Shaping a minibinder against polynucleotide kinase

The binder covers a broad surface of polynucleotide kinase, running from an exposed strand edge, across a helix and loop rich in aromatic and acidic side chains, to a second strand and its adjoining loop.

Target sequence: MNAYITIGASSSGKSTWAEMMVKKSQGKMVNINRDDTRRSLFQIKSWKGYNFGKDREALVTDVNWRKVLAAHETGKEIVISDTNLNEKFRKVMIKELKDLGYNVTLVWFPVPMEELKHRNSTRGGWSVNDSVLDRMVAQFDDQWSHFDYYGGGIVVDFEPKVRYTPDESLPKAVIFDVDGTVAEKNDRDPFDWSRVKEDTPRHTVIQYAQLLKYRGYVIIVASGRDGVCMQDTYDWCVKYGMPIDVHIQRKPGDQRSDKVIKEELFWEHIAPYYNVTHCVDDRDQVVKMWRDLGIECFQVAPGSF

Starting binder: VTFELGGFRYNQPDPPDDGLSEEDKVERIKKKLKKAAAEYRKTPQYQAYKKYLERKRKRGPGYVTLSDL

Computed backbone of the complex, before any changes:
Amino acid sequence: MNAYITIGASSSGKSTWAEMMVKKSQGKMVNINRDDTRRSLFQIKSWKGYNFGKDREALVTDVNWRKVLAAHETGKEIVISDTNLNEKFRKVMIKELKDLGYNVTLVWFPVPMEELKHRNSTRGGWSVNDSVLDRMVAQFDDQWSHFDYYGGGIVVDFEPKVRYTPDESLPKAVIFDVDGTVAEKNDRDPFDWSRVKEDTPRHTVIQYAQLLKYRGYVIIVASGRDGVCMQDTYDWCVKYGMPIDVHIQRKPGDQRSDKVIKEELFWEHIAPYYNVTHCVDDRDQVVKMWRDLGIECFQVAPGSF
Amino acid sequence: VTFELGGFRYNQPDPPDDGLSEEDKVERIKKKLKKAAAEYRKTPQYQAYKKYLERKRKRGPGYVTLSDL
């Protein structure tokens, strides 16, 4: 029965990793985290005015240990997803977990200071002071330089998302999605590609594309529709006056997610030839993918699907 | 002029008339774009993207990245 102890500074991704592990476990693993317990016990909305005093922190420690005992008694694996940078306290916790019969594995999050400061700056009221973050990184780096001495384990490596840097010498272009952006499927089954000709136009989005075309932008239609309907999709755009200088679409039968497909299409078939200034799309996962690349995205409608 | 490149459809304005046939103008456009794509694939930006994909593919037990989550 496994217990995982994360080791890393604030904003290093410990909670994200723990959430993934718990989800993959299908109810066989629980996450135990001090910040969650502080929020639950004291109903705080930010760190502003939170007193990290001895009495409150001792209560948080006791509650989390009781969660460990409850998980053990019910046969659950655990993730202790705190910073765990204090070596003395971590040694005690490792011994206590082993005494319960857990197989203990350390999980290290080596994230560069610059990336941590960036992530921390986006956390609003849950951010920590830069001086606190500096101390955490110093503690981490000291132990990380002696990784095997401190118990080794799993490494969750930092890998920065590659961001787009436009080539301003290339023609300006805008990427438009089709489904839910320029076209509405109404009652069509989303995967009934034989009926895409029945879709209705979103005239406001089409008129925006027409304005950009008159302003000299290249209009790129990049669709997640199956490639079997590529001709019908093109004909539909012409019918309703949607400008379409470039038409790029999912290959027939490719079943990967929209965000994977559109990111591949972008790097392989768009970025070499165009200066993409922004995208127009509706689906949350795709909008996030564009914004993570550093490309501004206008989301035309709610897209939690 | 309409043509295909990389399996995708392009509808571009006709190039200036320079005495070449329409087929020769399209072929010249395709060669220019293929050369541009080959040069783009040498850039640090594109190479970083390909290295990211390669590391993602080669991951074994005990190695994950936060961008995968």

Every structure and binding outcome here comes from computation, with nothing measured. Each design makes one or more swaps in the working design, the best binder so far.

Problem: Binder loop residue Y63 only grazes the target's V155. What does Y63R do?

Solution: It is predicted to strengthen binding and enters the working design. R63 rests against V155 and forms a salt bridge with the target's D157, so the gain probably comes from pairing opposite charges.

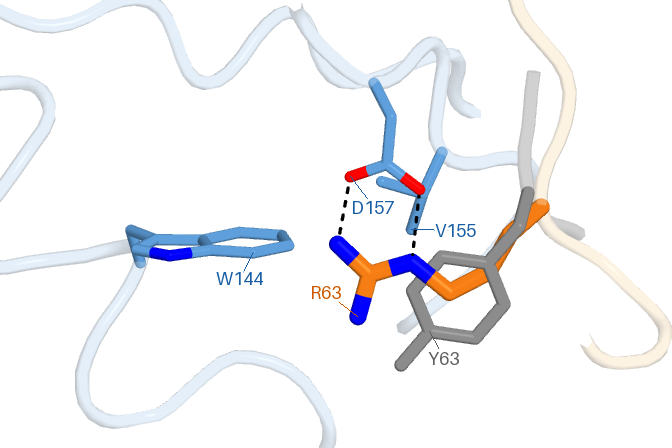
Y63R near target residues W144, V155 and D157, with the old side chain gray, the new one orange and the target's residues blue. Only one of the repeated predictions is pictured each time, with dashes for its possible hydrogen bonds; the description keeps to bonds found in a majority of the models.

Problem: In the binder's second helix, Y46 lies against the target's E268 and hydrogen-bonds to it, while A48 brushes the target's V162. How does Y46F+A48V fare?

Solution: The modelled interaction gets much weaker, and both swaps are dropped. The binder cannot be placed reliably. Losing the hydroxyl that bonds to E268 may matter, as may putting a branched valine in a helix, but this design cannot separate the two.

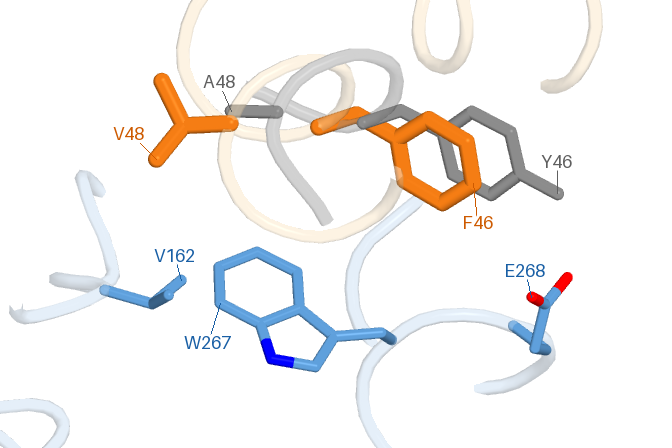
Y46F+A48V beside target residues V162, W267 and E268.

Problem: On the binder's second strand, Y10 touches the target's V246 and Y273 and hydrogen-bonds to the backbone of its H269. What follows from Y10H?

Solution: This swap is expected to reduce affinity sharply, so Y10 stays. Histidine keeps V246 and bonds to the target's Y274, but gives up Y273 and H269, perhaps because it is too short. Elsewhere, binder L5 meets Y273, and binder G6 loses its backbone hydrogen bond to the target's K251.

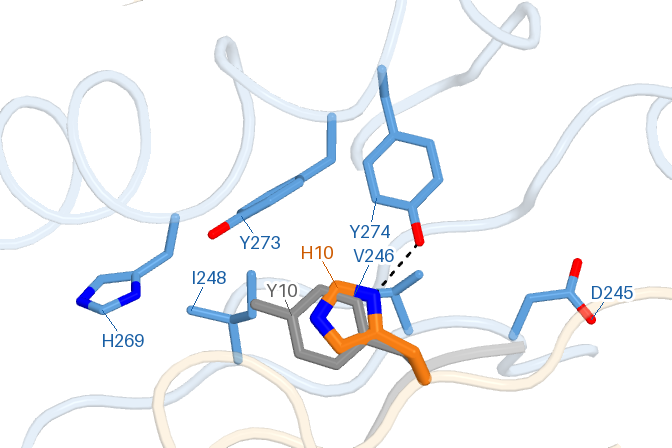
Y10H among target residues V246, H269, Y273 and Y274.

Problem: What if the same tyrosine, with its hold on V246, Y273 and H269, undergoes Y10L?

Solution: Leucine is predicted to impair binding, though less severely, and is set aside. It only skims the target's D245 and Y274, suggesting that hydrophobicity cannot replace tyrosine's reach and hydroxyl. Binder F8 also leaves target Q249, while binder R9 gains a hydrogen bond to target Q231.

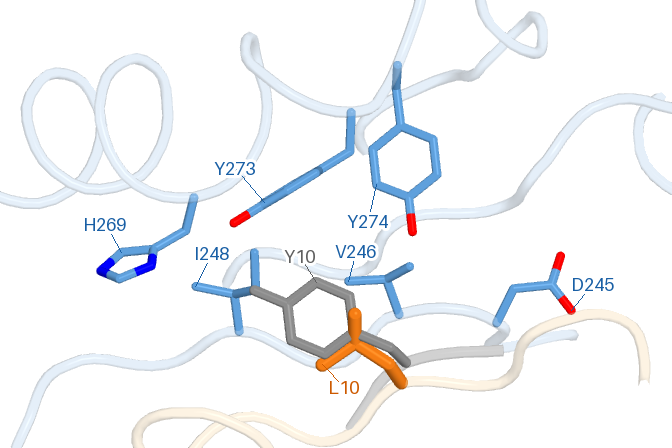
Y10L with target residues D245, V246, H269, Y273 and Y274.

Problem: Binder loop residue V64 sits against the target's V156 and pairs with the backbone of V155 and D157. Does V64I make a difference?

Solution: Predicted binding is about the same, and V64 remains. Isoleucine leans on the target's I154 instead and preserves the backbone hydrogen bonds, which may count for more than the exact side chain.

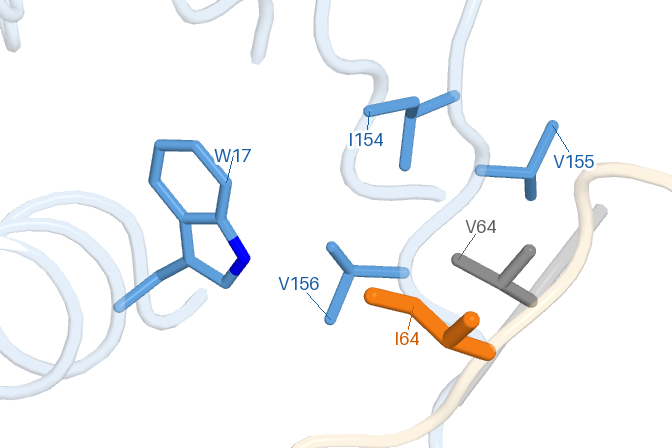
V64I alongside target residues I154, V155 and V156.

Problem: L33, in the binder's first helix, presses on the target's Y273. What happens with L33A?

Solution: It is expected to hurt badly, and the working design keeps leucine. Alanine still touches Y273, so the contacts alone do not explain the drop. A lone methyl group plausibly covers too little of the ring.

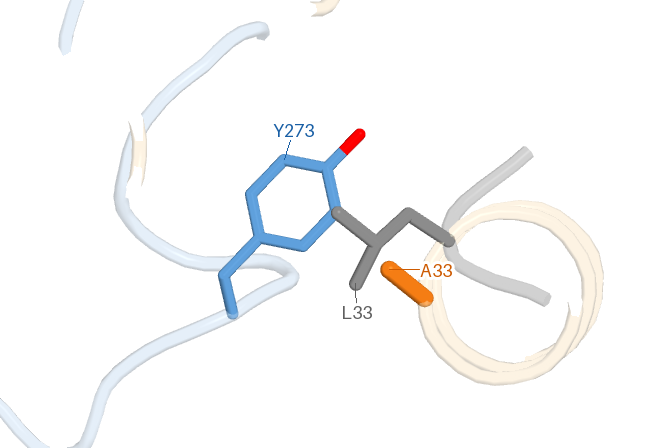
L33A next to target residue Y273.

Problem: R9, on the binder's second strand, lies along the target's Y234 and pairs with the backbone of its H247. Where does R9W lead?

Solution: To a far weaker modelled interaction, so R9 stays. The binder shifts, and W9 meets the target's M230 in place of its old partners. Binder G6 and F8 lose target K251, and Y10 loses its bond to H269. The bulky indole may not fit the original strand pairing.

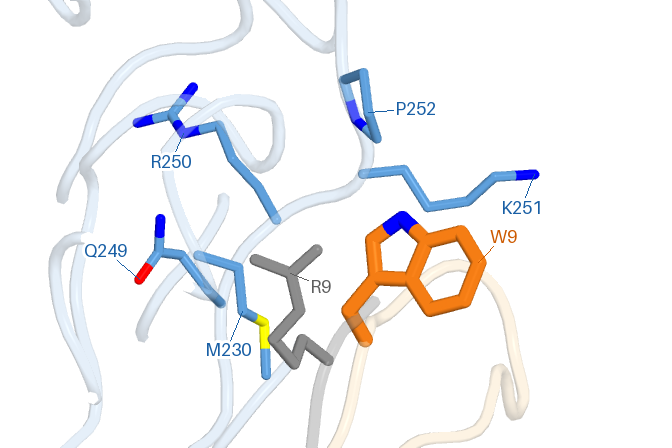
R9W near target residues M230, Q249 and K251, with the old binder laid onto the new pose.

Problem: Return to binder L33, resting on the target's Y273. What does L33M bring?

Solution: Methionine is expected to enhance affinity and is carried forward. Its partner is still Y273, so no new contact explains the gain. A long, flexible, sulfur-bearing chain may fit the ring more closely than leucine while offering coverage that alanine lacks.

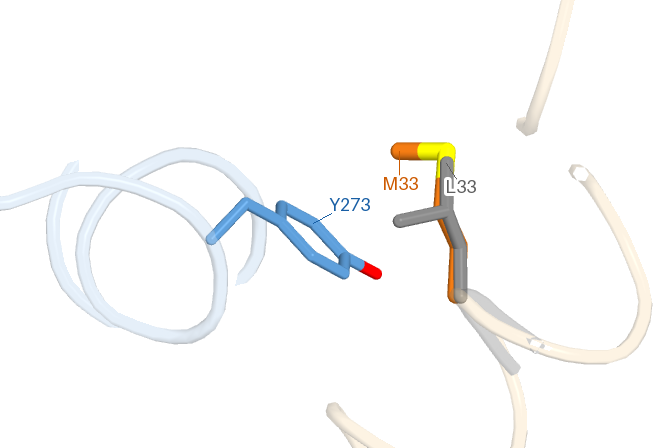
L33M next to target residue Y273.

Problem: S67, in the binder's tail, makes only glancing contact with the target's E159. How does S67Y compare?

Solution: Computed binding hardly moves, and the swap is not kept. Tyrosine reaches the target's D292, but laying a ring against this acidic side chain apparently adds little.

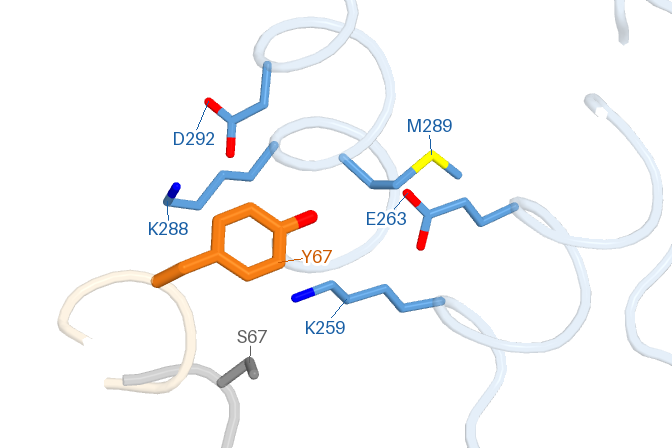
S67Y near target residues K259, K288 and D292, with the old binder laid onto the new pose.

Problem: Y49, in the binder's second helix, contacts the target's E263 and W267, and the binder's terminal L69 contacts its W17 and M20. What comes of Y49R+L69F?

Solution: The pair is predicted to weaken binding greatly and is discarded. No dependable arrangement of the complex emerges. Arginine might forfeit aromatic packing on W267, or phenylalanine might crowd the W17 patch, but neither can be singled out.

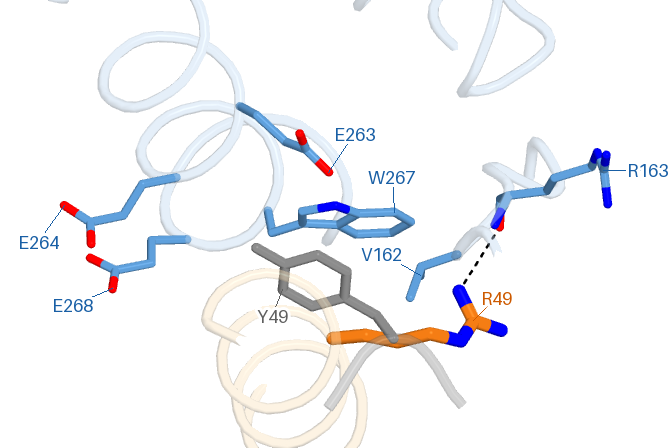
Y49R among target residues E263, E264, W267 and E268.

Problem: Binder loop residue T65 nestles against the target's D157 and E159. What is the effect of T65S?

Solution: Expected affinity is essentially unchanged, and T65 stays. Serine makes only faint contact with both acids, which suggests that threonine's methyl group contributes little.

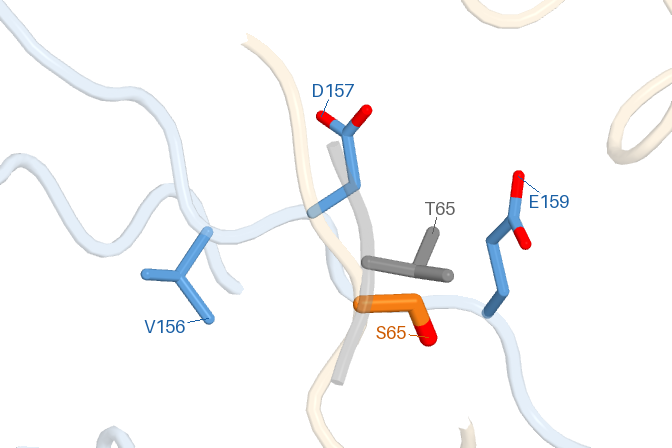
T65S beside target residues V156, D157 and E159.

Problem: Y40, in the binder's first helix, sits on the target's W267, A271 and P272, while binder S67 grazes E159. What about Y40F+S67Y?

Solution: The modelled interaction gets stronger, and both swaps join the working design. F40 keeps the same partners, while Y67 lies against E159 and makes a backbone hydrogen bond to the target's K259. The binder's strand also adjusts: F8 gains target M230, Y10 leaves V246, and N11 loses its backbone pairing with target D245. Since S67Y alone changes little, Y40F probably supplies the gain, by itself or together with Y67. This largely nonpolar patch may prefer a ring without a hydroxyl.

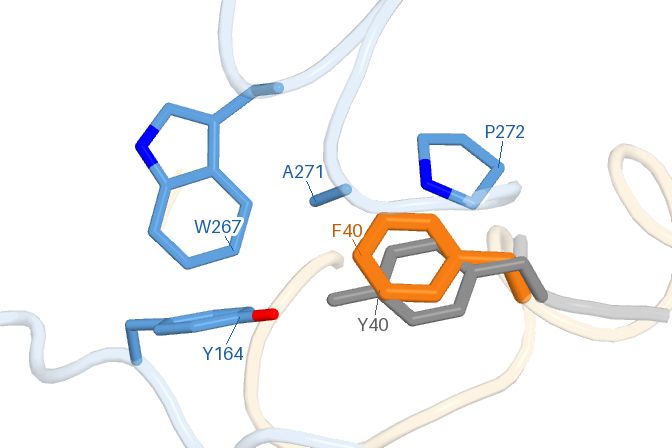
Y40F with target residues Y164, W267, A271 and P272.

Problem: Binder R9 now touches the target's Y234 and H247 and pairs with the H247 backbone, while T65 still meets D157 and E159. How does R9Y+T65S turn out?

Solution: Predicted binding holds roughly level, so neither swap is adopted. Y9 gives up the side-chain packing but keeps the backbone bond, S65 sits loosely, and binder N11 pairs with D245 again. Set beside R9W, this suggests that strand pairing matters more at position 9 than positive charge.

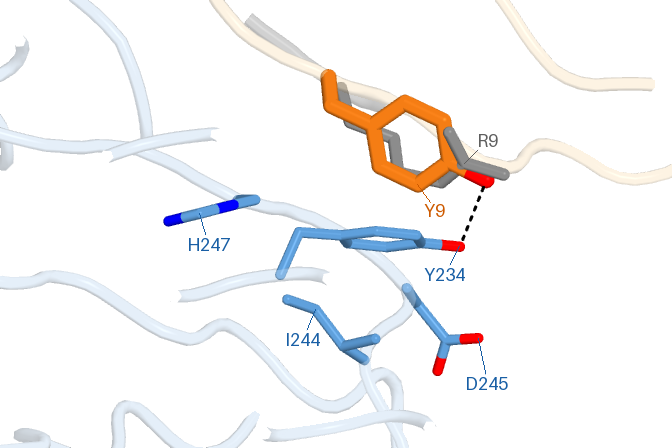
R9Y near target residues Y234, D245 and H247.

Problem: Binder F40 covers the target's W267, A271 and P272. What does F40V do?

Solution: Valine is predicted to impair binding severely, and F40 is retained. The binder's position becomes too uncertain to read contacts from. Valine is probably too small to span a patch that either aromatic ring covers, and it is less suited to a helix.

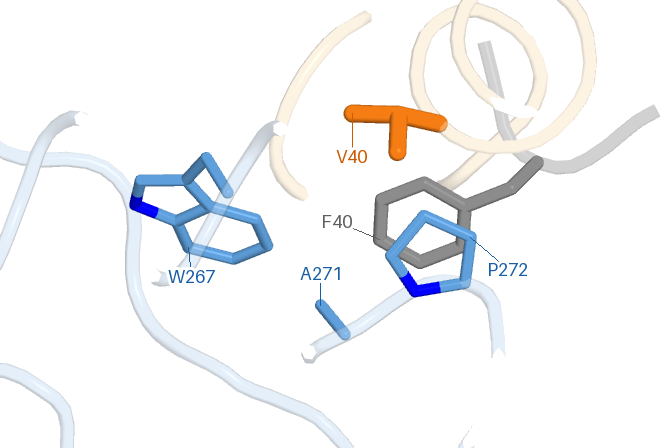
F40V facing target residues W267, A271 and P272.

Problem: Binder Y67 leans on the target's E159 and makes a backbone hydrogen bond to K259. Does Y67N change the picture?

Solution: The modelled interaction is much the same, and Y67 remains. Asparagine only brushes the target's E159, K259 and K288, so the tyrosine's contacts appear dispensable.

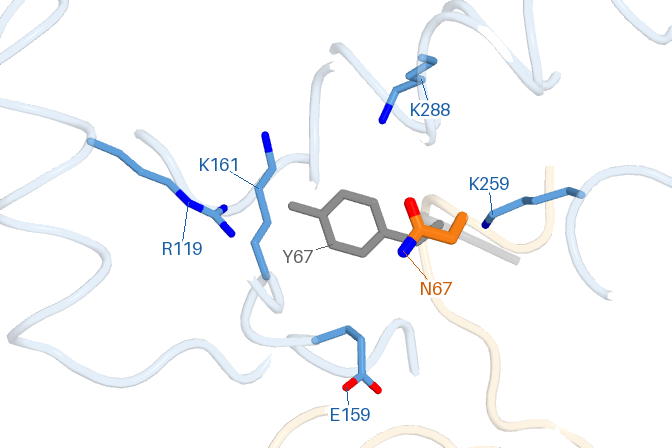
Y67N among target residues E159, K259 and K288.

The best design overall carries L33M+Y40F+Y63R+S67Y, a combination predicted to improve binding greatly over the start.

Its sequence: VTFELGGFRYNQPDPPDDGLSEEDKVERIKKKMKKAAAEFRKTPQYQAYKKYLERKRKRGPGRVTLYDL

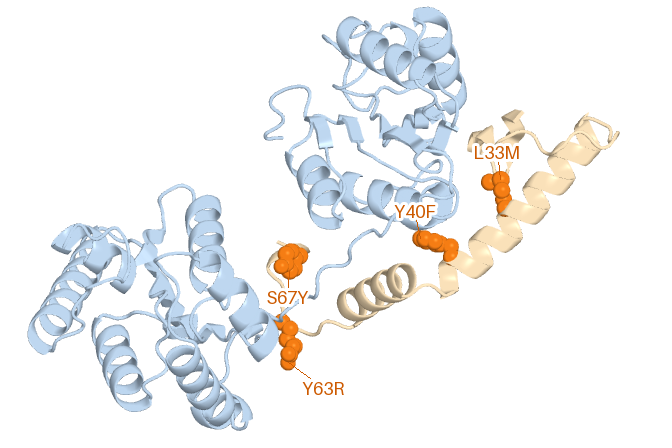
The whole final complex, with the target pale blue, the binder pale orange and the side chains that differ from the start as orange spheres.

What, then, does this target want? The predictions favor substantial nonpolar side chains on the binder's first helix: methionine at 33 against the target's Y273, and an aromatic ring at 40, preferably phenylalanine, over W267, A271 and P272. They also favor tyrosine at binder position 10, reaching the target's H269, and arginine at 63, opposite its D157. Binder positions 9 and 64 seem to accept some change as long as their backbone pairing survives, while 65 and 67 tolerate the alternatives tried.

The predictions argue against small side chains at 33 or 40, histidine or leucine at 10, and tryptophan at 9. They also disfavor Y46F+A48V and Y49R+L69F. Because those swaps appear only in pairs, the cautious choice is to keep the binder's Y46, A48, Y49 and L69.